# Designing a minibinder for a methyl-accepting chemotaxis protein

The target is a methyl-accepting chemotaxis protein from Gammaproteobacteria, possibly a single domain of it.

Target sequence: MEKSISTREAAQKACTIASETVASAAKGREVIDKVLETSSHINTSVNEVSKQIDLLNQQSKSIESIISTISGIADQTNLLALNAAIEAARAGEQGRGFAVVADEVRQLAARTSTSTNEIVSVIKHNSDITSKITQTVSVVSGKAVAGQDQANIIADVIKEIIEDANSVSDTVKSLSI

Starting binder: MSKEERKERLIERLEEAIDALEDFIKEADDSDNEDFGDMAVTFEELKENLYEEVEILKEIEDD

Structure prediction before any mutation:
């Protein structure tokens, strides 16, 4: 009588705690599902950023090609103006107006070459920035994948906890009867 | 398998789950992942329920 009542009270307590375990595990699973959803959204955002970085790199290569052409034109213009200035000087007084124009064109070509060099420096700086963004995006992707892996591991543990909680109830009833 | 062997196996499974929860709570506390850190209280409660289930199983005798 006294032993059976104590064992019956323990069985009732075990069933109550097992029910609470299932409820707590279900709440834990909801939080894990939110982590998985957040990690999935992070990976989608990472992919979108990576595509935009690829487009920026393509645009930078196109701009470099354009700047290389302009630099070549500036160099050719500088040489043509230098030759014109030399011929104007050889013509003496008759070449004075041509010499002034040749010198102005030569200075314009030099300024153009300086500006193209400055643009190349901006492009190289932008390439450094996109490289750093690529590294940061890779780290973020790695953390999201690691978070997904951890979430999946504990989700499996939670599933087993639910199964074991049900087994606790069955086992206690079997031993008490 | 006997009733006692099933009970002992269930205790072992619950203790393994407790260890897994403890490892997860430690990683969440040490991790850069703040979502796992916010979960620590919920999983501590779950761990305490499992401890109590283990204690009850150890105290139950066959009739």
């Amino acid at each position: 009588m006294e032993k059976s009542i104590s064992t019956r009270e323990a069985a009732q307590k075990a069933c109550t705690i097992a029910s609470e375990t299932v409820a707590s595990a279900a709440k834990g699973r909801e939080v894990i599902d939110k982590v998985l959803e957040t990690s999935s959204h992070i990976n989608t955002s990472v992919n979108e950023v990576s595509k935009q970085i690829d487009l920026l790199n393509q645009q930078s290569k196109s701009i470099e090609s354009i700047i290389s052409t302009i630099s070549g034109i500036a160099d050719q213009t500088n040489l043509l103006a230098l030759n014109a200035a030399i011929e104007a000087a050889r013509a003496g007084e008759q070449g004075r107006g041509f010499a002034v124009v040749a010198d102005e064109v030569r200075q314009l070509a030099a300024r153009t070459s300086t500006s193209t060099n400055e643009i190349v420096s901006v492009i190289k700086h932008n390439s450094d920035i996109t490289s750093k963004i690529t590294q940061t995006v890779s780290v973020v992707s790695g953390k999201a994948v690691a978070g997904q892996d951890q979430a999946n591991i504990i989700a499996d543990v939670i599933k087993e906890i639910i199964e074991d909680a049900n087994s606790v109830s069955d086992t206690v009833k079997s031993l008490s009867i | 398998m006997s009733k006692e062997e099933r009970k002992e196996r269930l205790i072992e499974r619950l203790e393994e789950a407790i260890d897994a929860l403890e490892d997860f709570i430690k990683e969440a506390d040490d991790s850069d992942n703040e979502d796992f850190g916010d979960m620590a209280v919920t999983f501590e409660e779950l761990k305490e329920n499992l401890y109590e289930e283990v204690e009850i199983l150890k105290e139950i005798e066959d009739d």

All structures and binding outcomes here are computer predictions, not measurements.

## Along the binder's second helix

What does L57K do in helix 2? It is predicted to be harmful, so the starting binder remains the parent sequence, the best design so far. Neither version can be placed reliably on the target, so contacts offer no explanation.

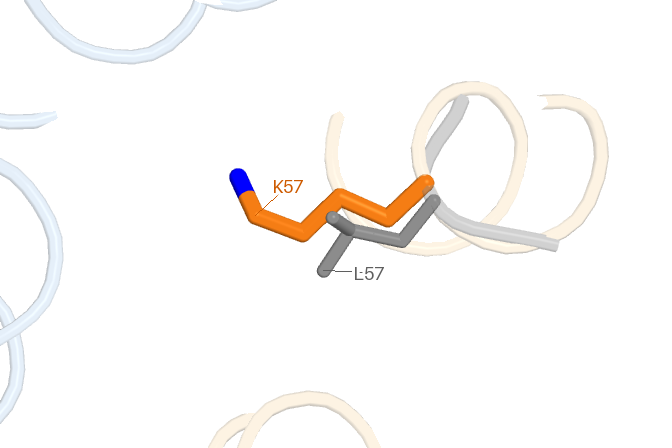
L57K, with the old binder overlaid on the new pose, the old side chain gray and the new orange; target residues, blue elsewhere, are too distant to appear. Here and below, any dashes link polar atoms that lie close in one sampled model; only those that persist from model to model count as bonds in the text.

How does E53I fare in the same helix? It is predicted to be very helpful and enters the parent sequence. The binder now adopts a credible pose, with I53 against target I17, A18 and V168. This nonpolar patch probably welcomes isoleucine, whereas burying a charged glutamate would be costly.

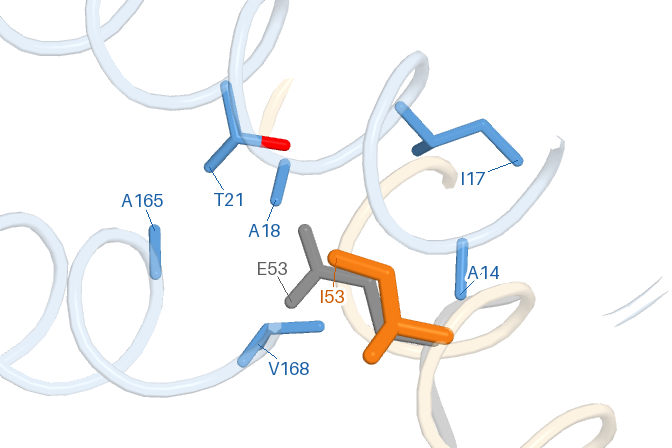
E53I among target A14, I17, A18, T21, A165 and V168.

What comes of enlarging a ring with F43W? The edit is predicted to be harmful. Tryptophan keeps phenylalanine's contacts with target I32, I154 and I158 and adds G28, but may be too bulky to sit there comfortably.

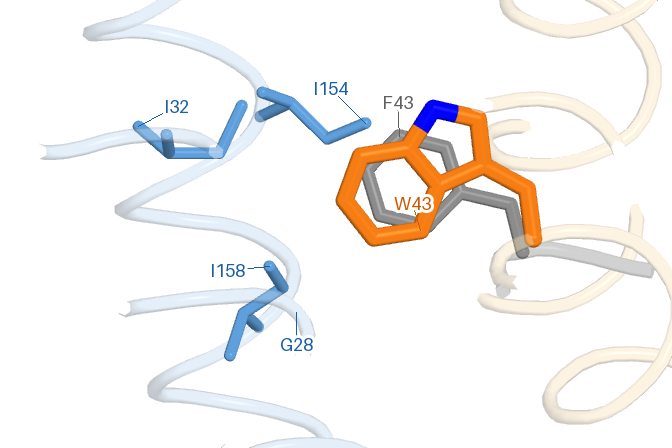
F43W beside target G28, I32, I154 and I158.

Does shortening a side chain with L50V matter? It is predicted to be harmless, and mutants that merely tie are not kept. Both residues touch target I161, suggesting that the smaller hydrophobic group suffices.

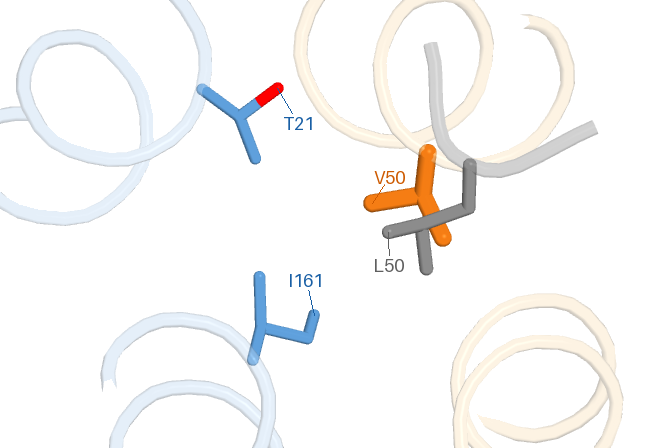
L50V with target T21 and I161.

## The acidic patch and the surrounding surface

What happens with K3D/A17R/T42I? The combination is predicted to be helpful and is carried forward. In helix 1, A17 touched only target I161; arginine adds salt bridges to the acidic E160 and D164. Binder I42 settles against target K27 and G28, where threonine only grazed the surface, while D3 gives up lysine's hydrogen bond to the backbone of target S174. Charge pairing plausibly contributes, but no edit is isolated.

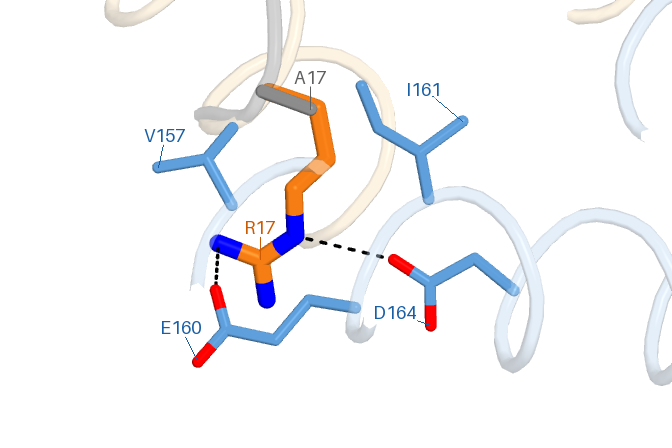
A17R facing target V157, E160, I161 and D164.

How does L10Q/R17N/D38K compare? It is predicted to be very harmful. Binder L10 lay against target D164, S167 and V168; glutamine keeps V168 and hydrogen-bonds to S167 and T171. Binder N17 replaces the salt bridges with a hydrogen bond to target D164, and position 38 has no lasting contact either way. The new hydrogen bonds may not repay the lost charge pairing and nonpolar burial.

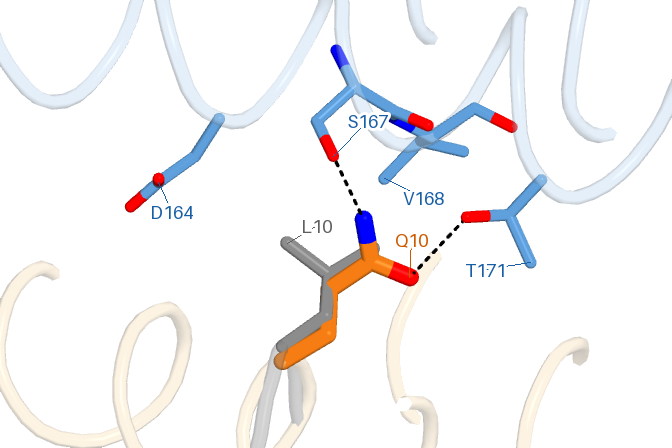
L10Q near target D164, S167, V168 and T171.

What follows from trimming helix 2 with F36T/F43I/E45D? This mutant is predicted to be harmless. Position 36 loses target V35, position 43 keeps target I154 but loses I158, and position 45 drops its hydrogen bond to target S24. The contacts do not explain why these losses are tolerated.

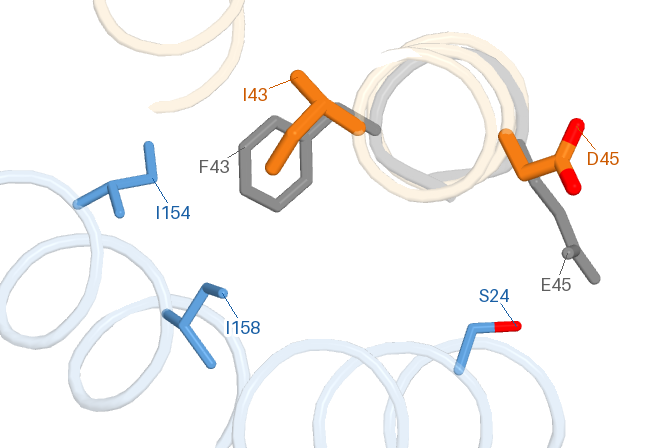
F43I and E45D with target S24, I154 and I158.

Where does R17Y/F24M/F43L/I53V leave the design? About level: the set is predicted to be harmless. Tyrosine loses the salt bridges but lies across target E160, I161 and D164, hydrogen-bonding to the last. The other edits shed some contacts, yet binder M24 and L43 still meet target I154, and V53 meets target I17 and V168, perhaps preserving enough hydrophobic cover.

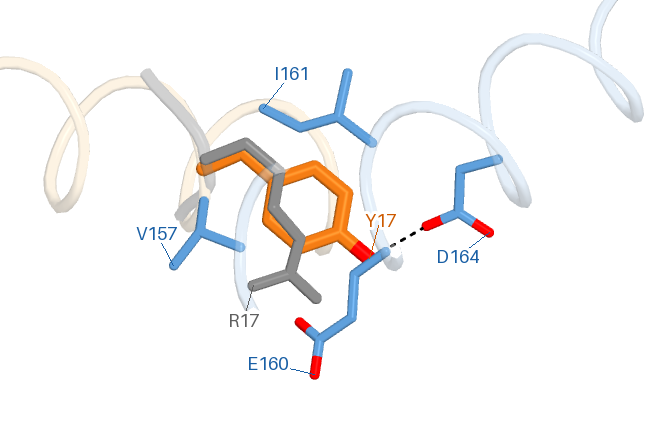
R17Y beside target V157, E160, I161 and D164.

What about I60L, near the end of helix 2? The swap is predicted to be harmless. The side chain keeps target L175 and trades A11 for T7, apparently an even exchange.

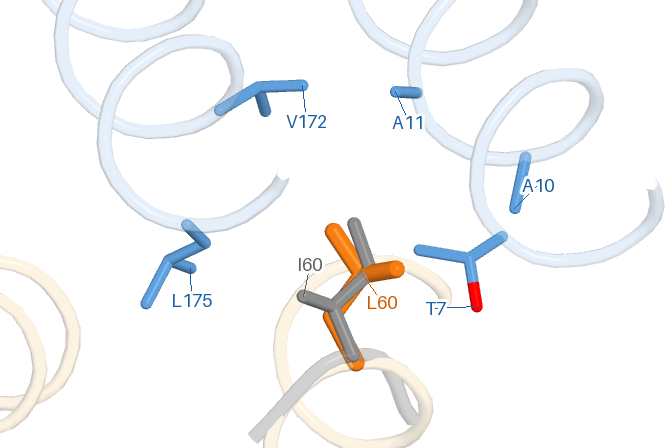
I60L among target T7, A10, A11, V172 and L175.

What is the effect of R17N/D38L/M39Y/L50T? Together these edits are predicted to be very harmful. Asparagine again forfeits the salt bridges, and polar T50 loses target I161, which leucine and valine both reached. Binder Y39 keeps target V31 but loses I32, while position 38 stays unengaged. Both R17N mutants fare badly, casting suspicion on that edit without isolating it.

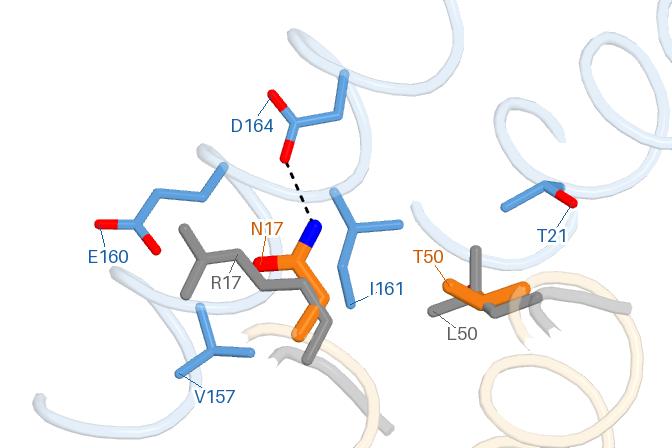
R17N and L50T with target T21, V157, E160, I161 and D164.

Does R13K/F24Y/I56L shift the balance? It is predicted to be harmless. Binder K13 still touches target D164, though without arginine's salt bridge. Tyrosine keeps target Q150 and I154 but loses I153 and V157, and leucine covers target A10, K13 and A14 just as isoleucine did.

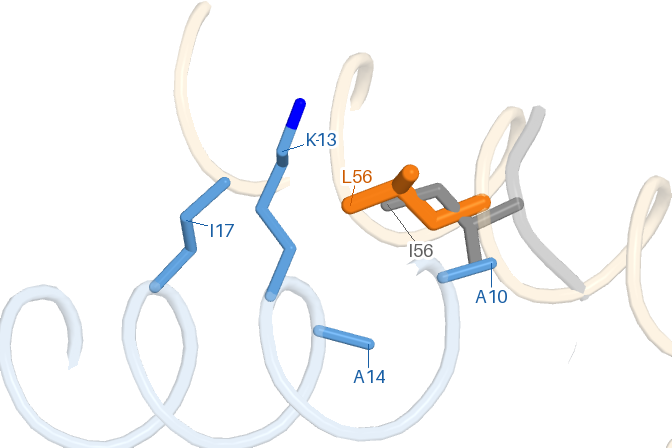
I56L against target A10, K13, A14 and I17.

And R13N/D38M/M39Y/E45H? This mutant, too, is predicted to be harmless. Position 13 loses its salt bridge to target D164 and position 45 its hydrogen bond to target S24, so both links look dispensable. Binder Y39 exchanges target I32 for V35, and M38 finds no stable partner.

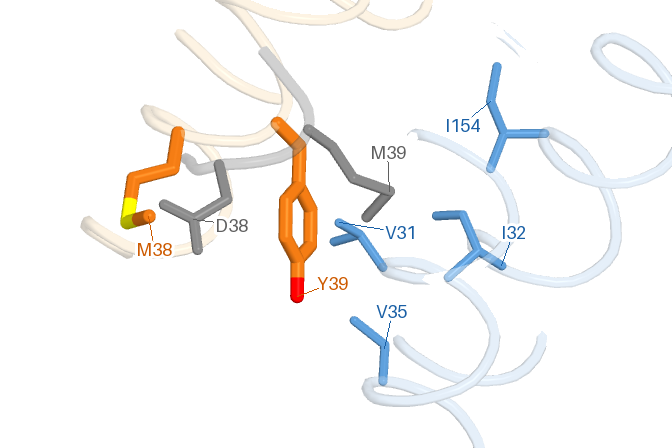
M39Y and D38M with target V31, I32, V35 and I154.

What does R17M do alone? It is predicted to be harmful. Methionine still rests on target E160 and I161 but cannot form salt bridges with E160 and D164. This suggests that nonpolar contact alone falls short at the acidic patch.

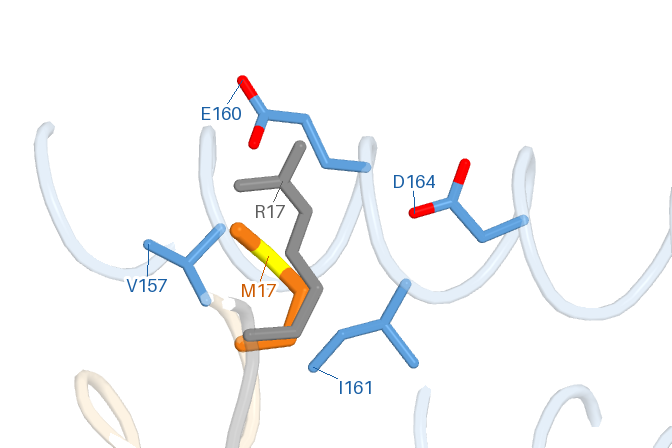
R17M facing target V157, E160, I161 and D164.

How does R17K/F24H/M39Q turn out? The trio is predicted to be harmless. Lysine retains the salt bridge to target E160, though not D164, which may be enough. Histidine loses target I153 and V157 but hydrogen-bonds to Q150, and glutamine keeps target V31 while releasing I32.

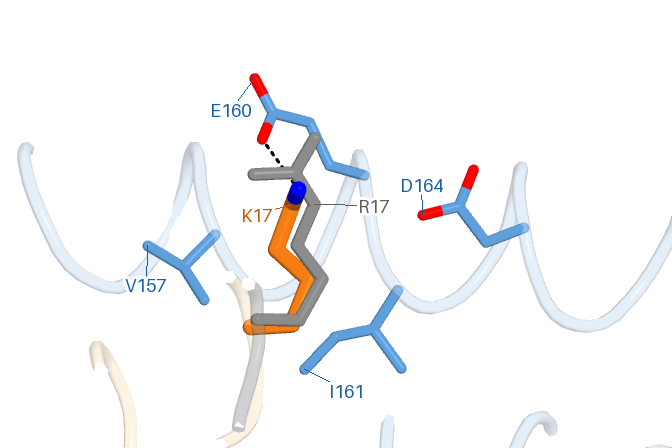
R17K near target V157, E160, I161 and D164.

What if A20R adds a positive charge to helix 1? The edit is predicted to be harmless. Like alanine, arginine touches only target V157, and its charge finds no partner.

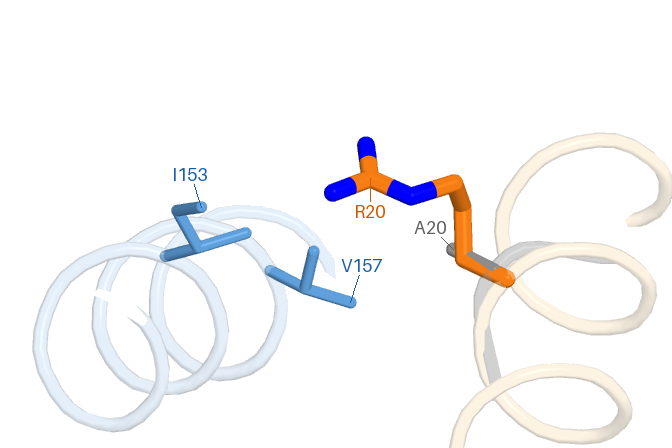
A20R beside target I153 and V157.

## The hydrophobic core and its rim

What results from L21E/E52A/I56Y? The mutant is predicted to be harmful. Binder L21 sat against target I161, which glutamate hardly reaches, and A52 loses the salt bridge to target K13. Tyrosine adds target I17 to the contacts at position 56. A charge near the core, the lost pairing or the added bulk could each be responsible.

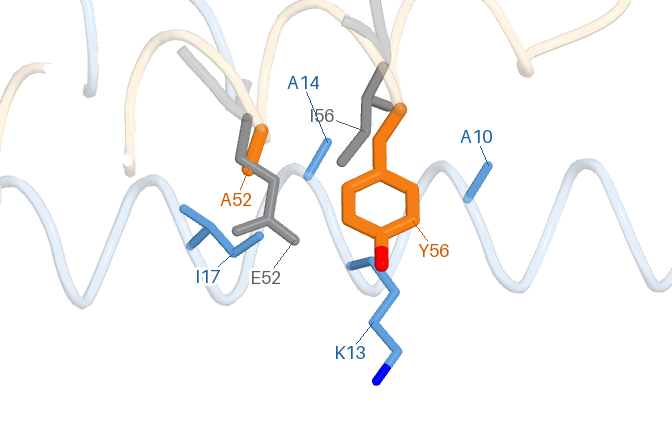
I56Y and E52A with target A10, K13, A14 and I17.

How does the binder respond to L14M/A20G/N49M/I60V? These edits are predicted to be harmful. Binder M14 engages target D164 more fully, and M49 spreads from target I17 to E20, T21 and S24. However, glycine loses target V157 and may loosen helix 1, valine loses target A11, and the unedited binder I53 loses target V168.

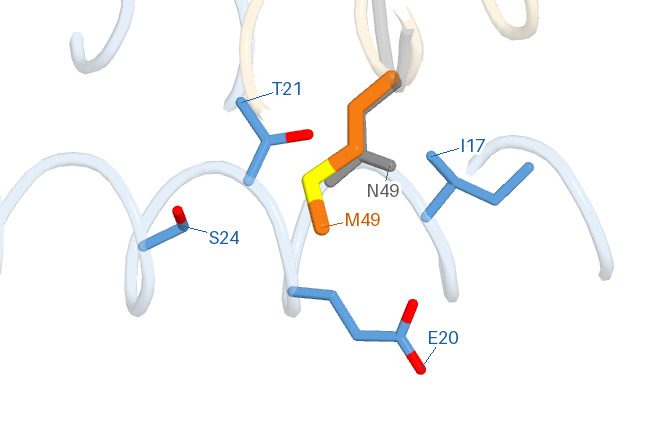
N49M along target I17, E20, T21 and S24.

What does K7I/A28L/M39V/L46I bring? It is predicted to be helpful and becomes the parent sequence. Binder L28 reaches target I154, whereas alanine had no lasting contact, and V39 adds I154 to target V31 and I32. Binder I46 keeps target T21, S24 and A25 and gains I161, while I7 keeps target L175 but loses T171. Fuller hydrophobic coverage is a likely reason, though the credit cannot be divided.

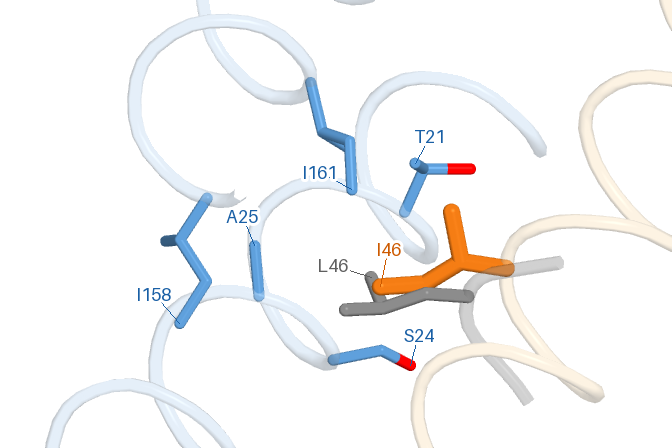
L46I among target T21, S24, A25, I158 and I161.

How does D3E/R17K/D23V/F24L compare with this parent sequence? It is predicted to be harmless and is not adopted. Lysine preserves the salt bridges to target E160 and D164, and binder E3 trades contact with target L175 for a hydrogen bond to S174. Leucine keeps target V157 but loses I153 and I154, while position 23 stays out of contact.

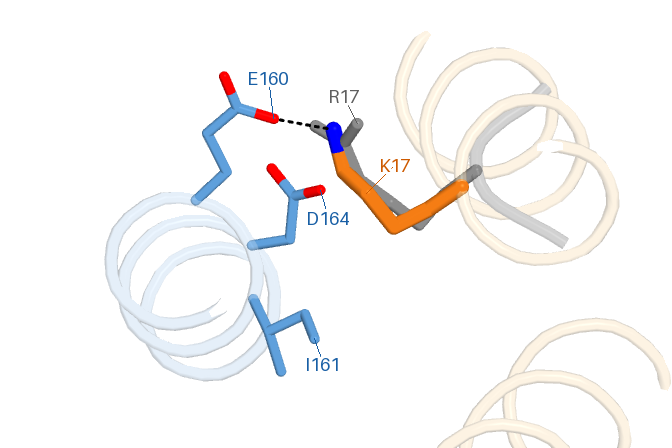
R17K with target E160, I161 and D164.

## The whole interface

The best design carries K3D/K7I/A17R/A28L/M39V/T42I/L46I/E53I. It is predicted to bind far better than the starting binder, with a confidently modelled interface.

Best sequence: MSDEERIERLIERLEERIDALEDFIKELDDSDNEDFGDVAVIFEEIKENLYEIVEILKEIEDD

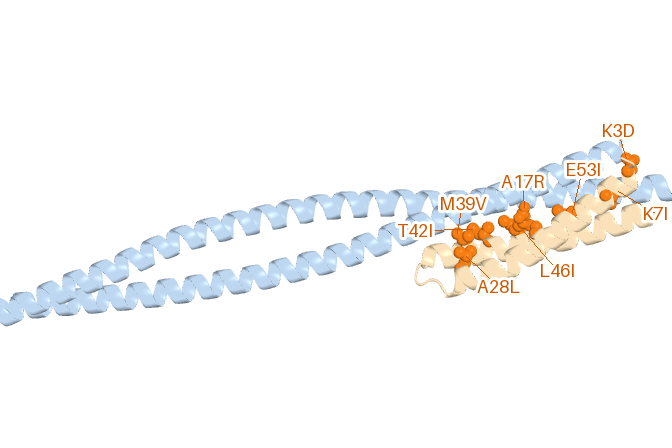
The final complex, with the target pale blue, the binder pale orange and side chains changed from the start as orange spheres.

The predictions favor a compact hydrophobic residue at binder position 53, facing target I17, A18 and V168. Isoleucine brings the clearest gain, and valine is tolerated in combination. They also favor nonpolar side chains at binder positions 21, 28, 39, 43 and 46, covering the target surface around I154 and I161, with binder L10, I42, I56 and I60 extending the contact.

Opposite target E160 and D164, position 17 favors a long side chain capable of polar bonds: arginine or, in combined mutants, lysine or tyrosine. Binder positions 13, 24 and 45 accept more variety.

The predictions argue against glutamate at binder position 53, tryptophan at 43 and methionine at 17. Less certainly, they disfavor lysine at 57, tried without a reliable pose, and asparagine at 17 or polar replacements for the leucines at 10, 21 and 50, tried only alongside other edits.